Scientist: A tryptophan sits in a loop at this site, with two helices of a 94-residue minibinder lying against it. The target is a cyclophilin-like domain-containing protein from Pseudomonadota.

The target sequence is: MKIRLTLGEQVIFASLEDTPSGRDFLSLLPMTLMLEDYNTTEKICDLPRHLSSDKAPKGYAPSAGDITYYAPWGNIAIFYRNFEYSSGLIKLGQIEDNLEGLALTGRIKMQVEAL

The starting binder is: GEEGEEMTEEEEREFERALSRVASLVREVRRLIRGGASEEELEAAVRRLAEAVEEALRRFREWPYREVKIALFRMVGELERLARRAEEAVEARQ

Here is the predicted structure of the unmutated complex.
Amino acid sequence: MKIRLTLGEQVIFASLEDTPSGRDFLSLLPMTLMLEDYNTTEKICDLPRHLSSDKAPKGYAPSAGDITYYAPWGNIAIFYRNFEYSSGLIKLGQIEDNLEGLALTGRIKMQVEAL
Amino acid sequence: GEEGEEMTEEEEREFERALSRVASLVREVRRLIRGGASEEELEAAVRRLAEAVEEALRRFREWPYREVKIALFRMVGELERLARRAEEAVEARQ
């Protein structure tokens, strides 16, 4: 399931997993996300409602480029660096382009659309 | 890794209960911010969240499990983030 991410002038593409969580996230699109820095590894943004965790693994170790959902808080976390195993972290998809725009310090406005 | 890397079932249950309580309070603060709650409501909700995070730190910070350490780190970070957002939400109404 393909999506488009727009950060200012930059357009990048990603794909979502065909899972209950991925489909639930797709159902919220289009969205504008105000992303914030977190831990120098990821950008985060709250969602307006929780996503399904049905059939999701207990957790996993994210790779740079992963679009994820941290179920305990109900936020999106988009990683631009690898991070350690995190219980409650669910992979939603991955970015298929370069990550330079996400690694910038500060808040980033990002538009997310289904293709 | 380290000796004692795996939690017992009892430890897992205790930690999951604490995480669930913090998560419920995180969601409450987020809902109040989105819904335009009063300054008093936001301050009270943030205070309740802070108390739950501090209790989790007191109970679990000496536990030797990496998963627990990462989760506590995320609790502190989320508390700081939500306290700031609550302040910003109040300021935006002035």
């Amino acid at each position: 399931m393909k999506i488009r991410l727009t950060l200012g002038e930059q357009v990048i593409f990603a794909s979502l997993e065909d899972t209950p969580s991925g489909r639930d996230f797709l159902s919220l699109l289009p969205m504008t996300l105000m992303l914030e820095d977190y831990n120098t590894t990821e950008k985060i943004c709250d969602l307006p409602r929780h996503l399904s965790s049905d059939k999701a693994p207990k957790g996993y170790a994210p790779s740079a480029g992963d679009i994820t959902y941290y179920a305990p808080w109900g936020n999106i976390a988009i990683f631009y660096r690898n991070f350690e195993y995190s219980s409650g972290l669910i992979k939603l998809g991955q970015i298929e382009d370069n990550l330079e725009g996400l690694a910038l310090t500060g808040r980033i406005k990002m538009q997310v659309e289904a293709l | 890794g380290e000796e004692g890397e795996e939690m017992t079932e009892e430890e897992e249950r205790e930690f999951e209960r604490a995480l669930s309580r913090v998560a419920s309070l995180v969601r409450e603060v987020r809902r109040l911010i989105r819904g335009g709650a009063s300054e008093e409501e936001l301050e009270a909700a943030v205070r309740r969240l802070a108390e739950a995070v501090e209790e989790a730190l007191r109970r679990f910070r000496e536990w030797p499990y990496r998963e627990v350490k990462i989760a506590l780190f995320r609790m502190v970070g989320e508390l700081e983030r939500l306290a700031r957002r609550a302040e910003e939400a109040v300021e935006a109404r002035q």

What surrounds that tryptophan?

Colleague: It is the target's W73, touched by binder residues L19, V22, A23 and V26 from helix 1 and by M75 and E78 from helix 3. Around it, binder arginines pair with the target's acidic E36, E42, D46 and E84. All the structures and outcomes here are computed predictions, with no binding measurements behind them.

Scientist: Take that design as the parent sequence, to be replaced whenever a mutant improves on it. What does R27D do?

Colleague: Predicted binding is stronger. In helix 1, R27 hydrogen-bonds to the backbone of the target's P72, whereas the shorter aspartate rests against the target's H50 and hydrogen-bonds to it. That partnership seems to suit the position better, even though the binder's R74 loses a backbone hydrogen bond with the target's Y38. R27D joins the parent sequence.

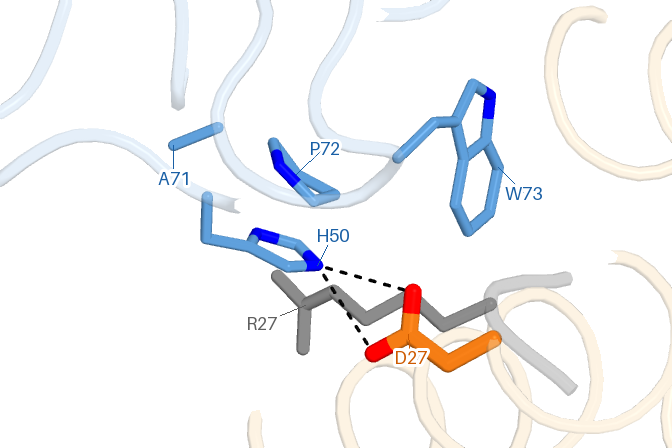
R27D near target H50, P72 and W73, with the old side chain gray, the new one orange and target residues blue. The close-ups each come from a single predicted structure, whose polar contacts are dashed; only those that persist from model to model count as bonds in the text.

Scientist: What about E78A, in helix 3?

Colleague: Predicted affinity falls sharply. E78 lies close to the target's D46, so removing a like charge might look helpful. But the glutamate also packs against the target's W73, and the alanine mutant has no reliable placement on the target. The packing may be worth more than the repulsion costs.

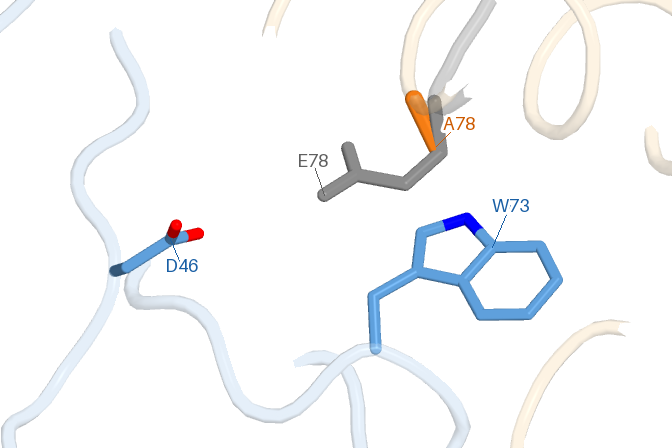
E78A beside the target's D46 and W73.

Scientist: And R74T, a turn earlier in that helix?

Colleague: Predicted binding is much weaker. R74 forms a salt bridge with the target's E42 and lies against its Y70, both in strands. Threonine has neither the charge nor the reach for that arrangement, which may be why the binder's position becomes uncertain.

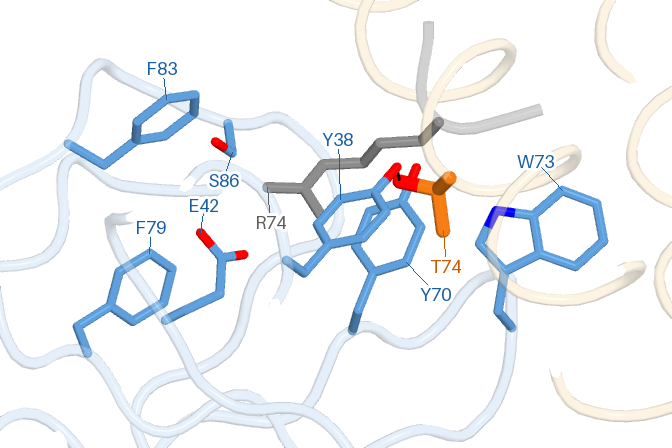
R74T among target residues including Y38, E42, Y70 and W73.

Scientist: How does R30K fare?

Colleague: Predicted affinity rises a great deal, and the change is carried forward. Lysine does what arginine does at this helix 1 position: it packs against the target's D46, forms a salt bridge with it and hydrogen-bonds to the backbone of the target's W73. Its smaller charged tip may fit there more easily, but the unchanged contacts don't explain so large a gain.

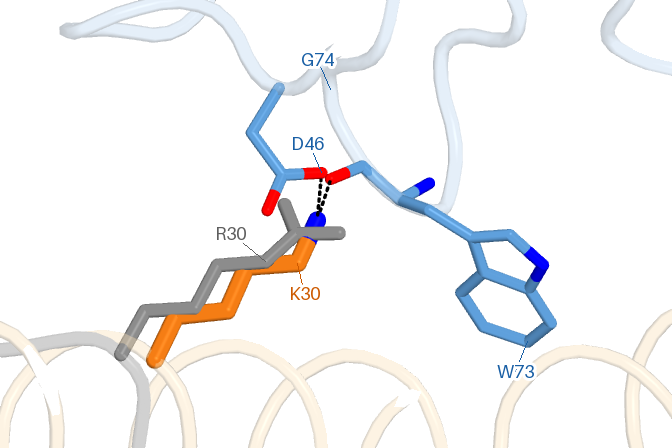
R30K with the target's D46, W73 and G74.

Scientist: With R27D+R30K as the parent sequence, what happens with A23E?

Colleague: There is a large decrease in predicted affinity. A23 sits against the target's W73, and glutamate touches both W73 and P72. Elsewhere, the binder's L19 loses its hold on P72, while its E67 gains packing and a hydrogen bond with the target's S87. A longer, charged side chain probably disturbs the close nonpolar fit of helix 1.

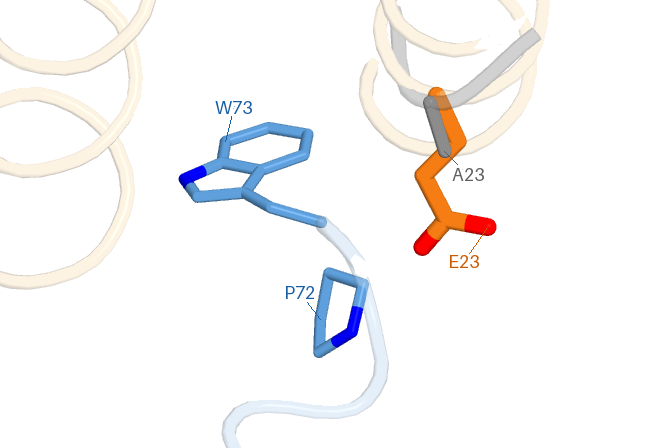
A23E next to the target's P72 and W73.

Scientist: Further along helix 3, what does R81Y give?

Colleague: Far weaker predicted binding. R81 makes salt bridges with the target's E36 and D46 and packs against its E36 and I44. Tyrosine still touches both acids but cannot offset their charge, which suggests that these strands need a positive partner more than an aromatic one.

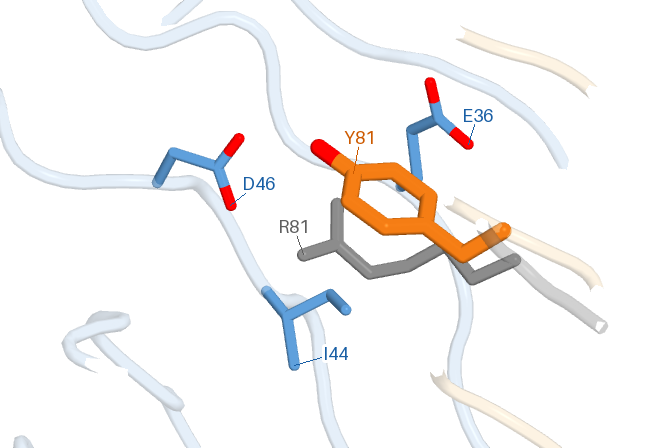
R81Y with the target's E36, I44 and D46.

Scientist: What about the binder's own position 73, with F73I?

Colleague: Predicted affinity is about the same, so the parent sequence stays. F73 rests on the target's N39, while isoleucine only grazes its Y38. The binder's E67 picks up a salt bridge with the target's K58 and contact with its S87, for no net benefit. The phenyl ring appears dispensable.

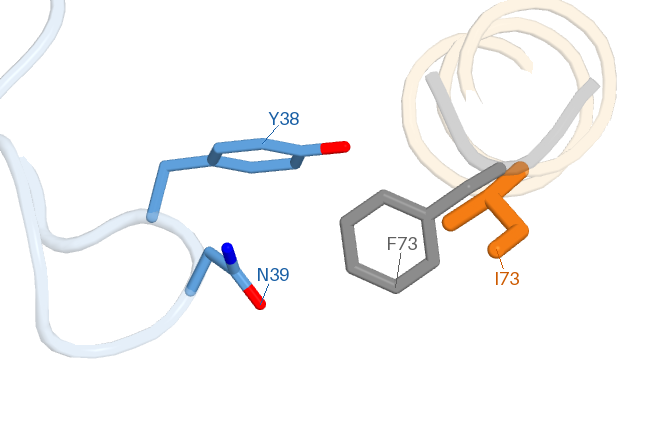
F73I near the target's Y38 and N39.

Scientist: Suppose the change is R74S?

Colleague: Predicted affinity decreases steeply. Serine is too short to replace the arginine's packing on the target's Y70, and has no charge to pair with its E42. No dependable bound arrangement emerges. Since serine is unbranched, threonine's branching is unlikely to be the whole explanation for R74T.

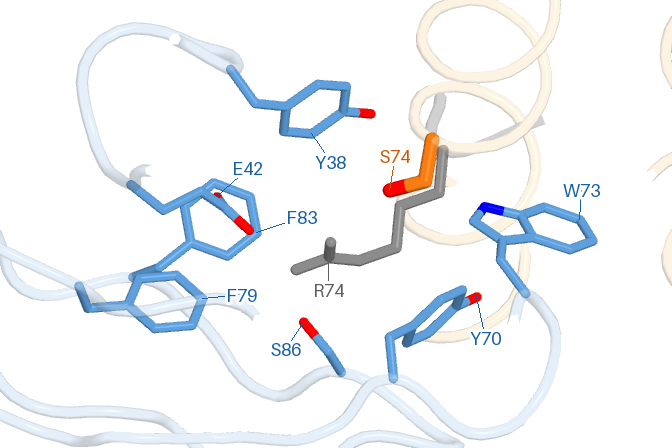
R74S laid onto the parent's pose, near target Y38, E42 and Y70.

Scientist: And R74E?

Colleague: Here too, predicted binding is much weaker. Glutamate is longer than serine, but it would bring a negative charge toward the target's E42, where arginine supplies a positive one. Repulsion could add to the loss of the salt bridge, though the complex is too uncertain to show it.

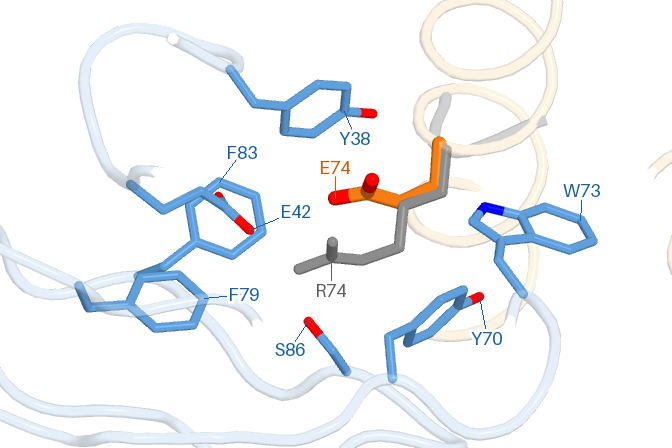
R74E overlaid on the parent's pose, with target E42, Y70 and F79.

Scientist: Back in helix 1, how does L19Y compare?

Colleague: Predicted affinity falls a long way. L19 nestles against both P72 and W73 of the target. Tyrosine keeps the P72 contact and adds a hydrogen bond to the target's Y70, but no longer packs against W73. The new bond apparently cannot make up for leucine's fit against the tryptophan.

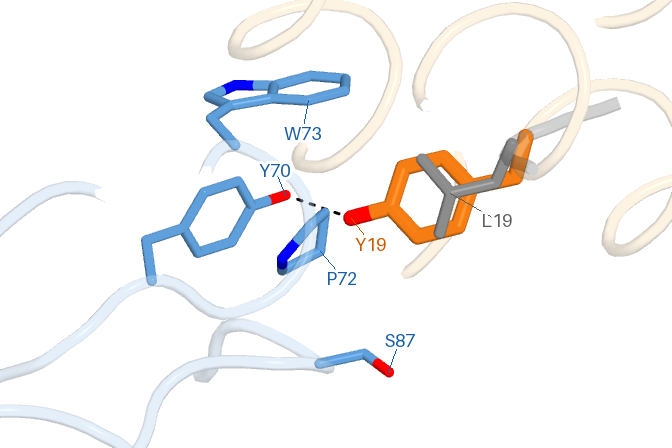
L19Y beside the target's Y70, P72, W73 and S87.

Scientist: What is the effect of V26M?

Colleague: It makes predicted binding far weaker. V26 presses directly on the target's W73, and with methionine there the binder cannot be placed with confidence. Both side chains are nonpolar, so shape is the likelier issue: methionine is longer and may not fit the space that valine fills.

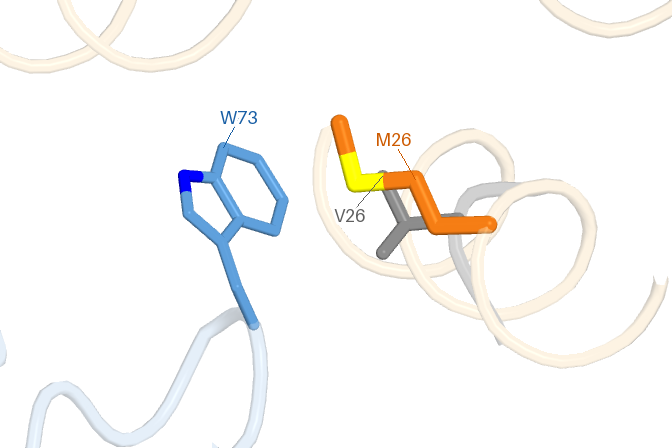
V26M and the target's W73.

Scientist: How about R74Q?

Colleague: Predicted affinity decreases greatly, and the binding mode is left unresolved. Glutamine offers a fairly long side chain that can donate hydrogen bonds, but it is neutral and shorter than arginine. Polarity alone seems no substitute for the salt bridge to the target's E42 and the packing on its Y70.

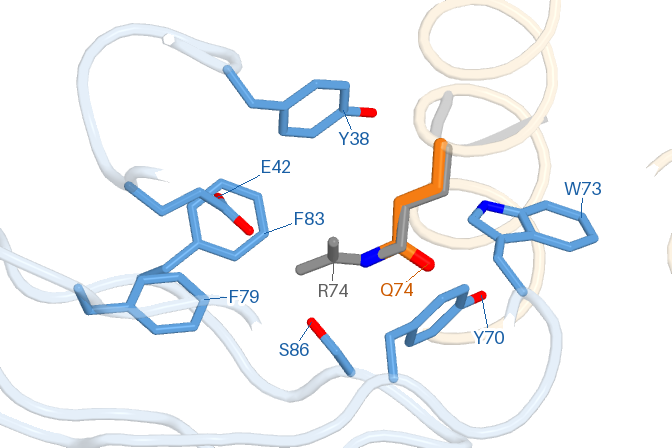
R74Q placed on the parent's pose, among target Y38, E42, Y70 and F83.

Scientist: And next door, M75V?

Colleague: Predicted binding is substantially weaker. Valine still touches the target's W73, as methionine does, but the binder's L19 loses contact with both W73 and P72. The binder's E67 gains a hydrogen bond and packing at the target's S87, without rescuing the mutant. M75 may help seat both helices around the tryptophan, so that shortening it in helix 3 is felt in helix 1.

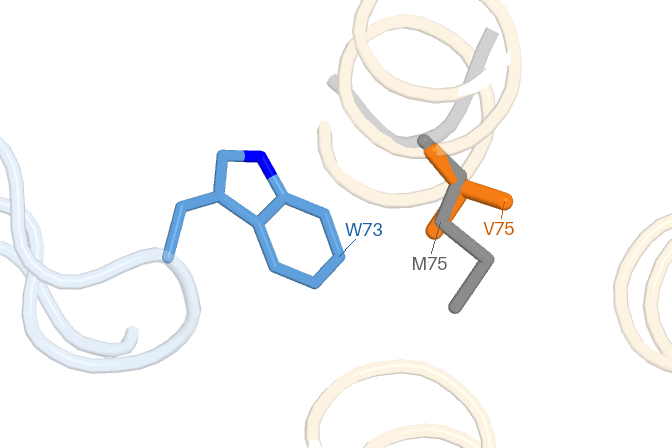
M75V beside the target's W73.

Scientist: What does an aromatic side chain do, in R74W?

Colleague: Predicted affinity falls heavily. Tryptophan might seem suited to neighbours such as the target's Y38 and Y70, but it cannot reproduce arginine's ion pair with the target's E42, and no trustworthy complex results. Bulk without the charge, or in a different shape, appears insufficient.

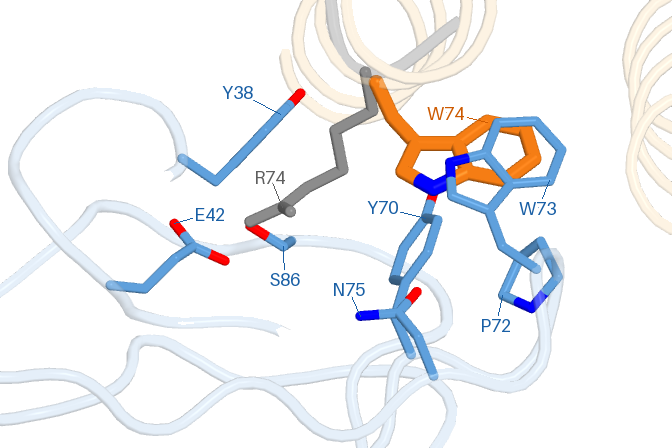
R74W laid over the parent's pose, with target Y38, E42, Y70 and W73.

Scientist: And V26F?

Colleague: Predicted binding is far weaker. Valine's compact contact with the target's W73 gives way to an uncertain placement of the binder. Together with V26M, this suggests that there is little room between helix 1 and the tryptophan for a larger side chain, whether flexible or aromatic.

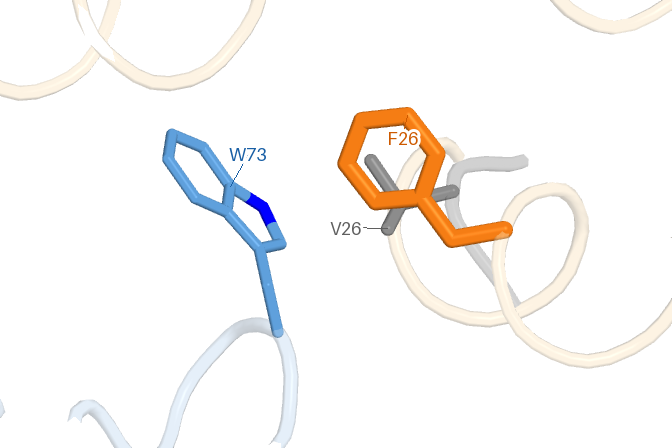
V26F next to the target's W73.

Scientist: What comes of E62D?

Colleague: Predicted affinity is essentially unchanged, and E62 stays. The position lies in a binder loop, where neither glutamate nor aspartate makes lasting contact with the target. That fits a change that preserves the charge and only shortens the side chain.

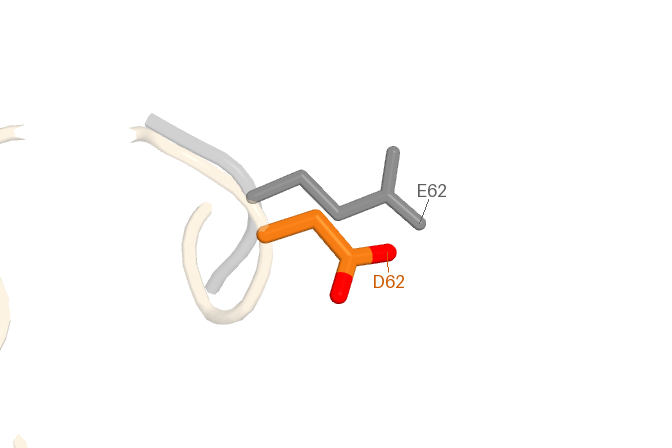
E62D in the binder, with no target residue near enough to be drawn.

Scientist: What about F73Q?

Colleague: Predicted affinity increases, and F73Q enters the parent sequence. The phenylalanine's contact with the target's N39 goes, and glutamine merely brushes its Y38. Isoleucine does much the same without a gain, so the contacts don't account for the difference. A polar side chain may simply be more comfortable at this edge of the interface.

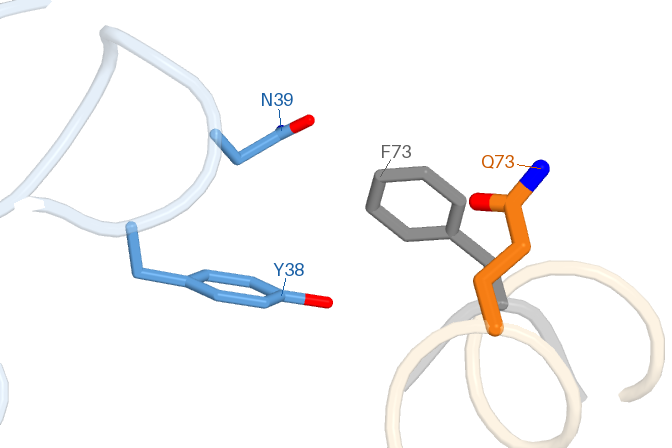
F73Q with the target's Y38 and N39.

Scientist: On R27D+R30K+F73Q, what does E78P do?

Colleague: Predicted binding becomes much weaker, with no well-defined bound position. Like alanine, proline removes the glutamate side chain that lies against the target's W73, and that shared loss may explain both results. Proline also lacks a backbone amide hydrogen, so it could distort helix 3 as well.

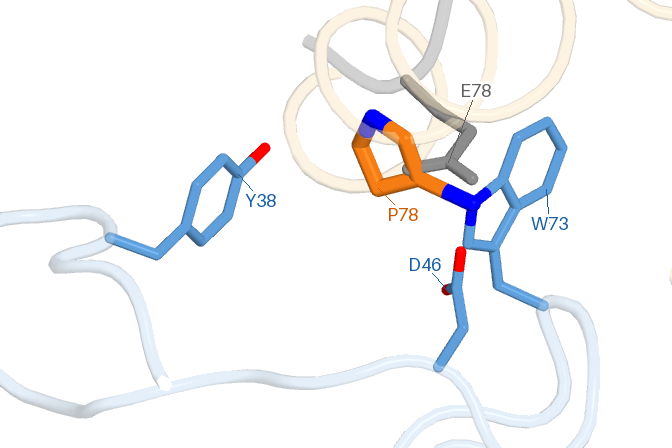
E78P near the target's Y38, D46 and W73.

Scientist: And R66N?

Colleague: Predicted affinity holds roughly steady, and the change is not kept. In helix 3, R66 lies against the target's E84 and forms a salt bridge with it, while asparagine makes a hydrogen bond to the same residue. This loop acid seems about as well served by a neutral partner.

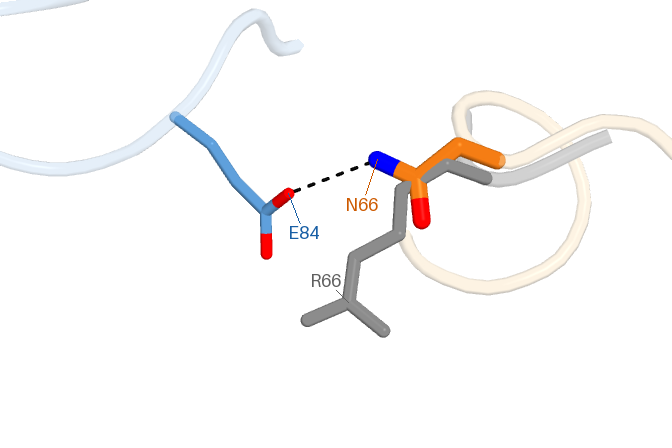
R66N beside the target's E84.

Scientist: Which design is best overall?

Colleague: R27D+R30K+F73Q, which has far stronger predicted binding than the starting design and a confidently modelled interface.

Its sequence is: GEEGEEMTEEEEREFERALSRVASLVDEVKRLIRGGASEEELEAAVRRLAEAVEEALRRFREWPYREVKIALQRMVGELERLARRAEEAVEARQ

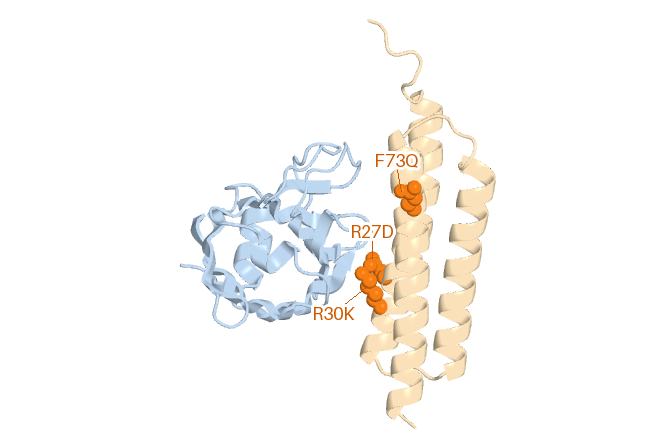
The whole final complex, with the target pale blue, the binder pale orange and the side chains that differ from the start as orange spheres.

Scientist: So what does this target want from a binder?

Colleague: The predictions favor a closely fitted, mostly nonpolar cradle for the target's W73 and P72. The binder builds it from leucine at 19, valines at 22 and 26, a small alanine at 23 and methionine at 75, although no mutant tests V22. Glutamate at 78 belongs to that cradle too, despite the like charge nearby.

Around it, they favor positive side chains that reach the acids on the target's strands: arginine at 74 for E42, arginine at 81 for E36 and D46, and lysine over arginine at 30 for D46. Aspartate at 27 suits the target's H50, and glutamine is preferred at the binder's position 73. Positions 62 and 66 tolerate the changes tried.

What they disfavor is extra bulk at 19, 23 or 26, valine at 75, alanine or proline at 78, and giving up the arginine at 74 or 81. For predicted affinity, keeping the fit around the tryptophan and those charge pairs appears to matter more than picking up a hydrogen bond elsewhere.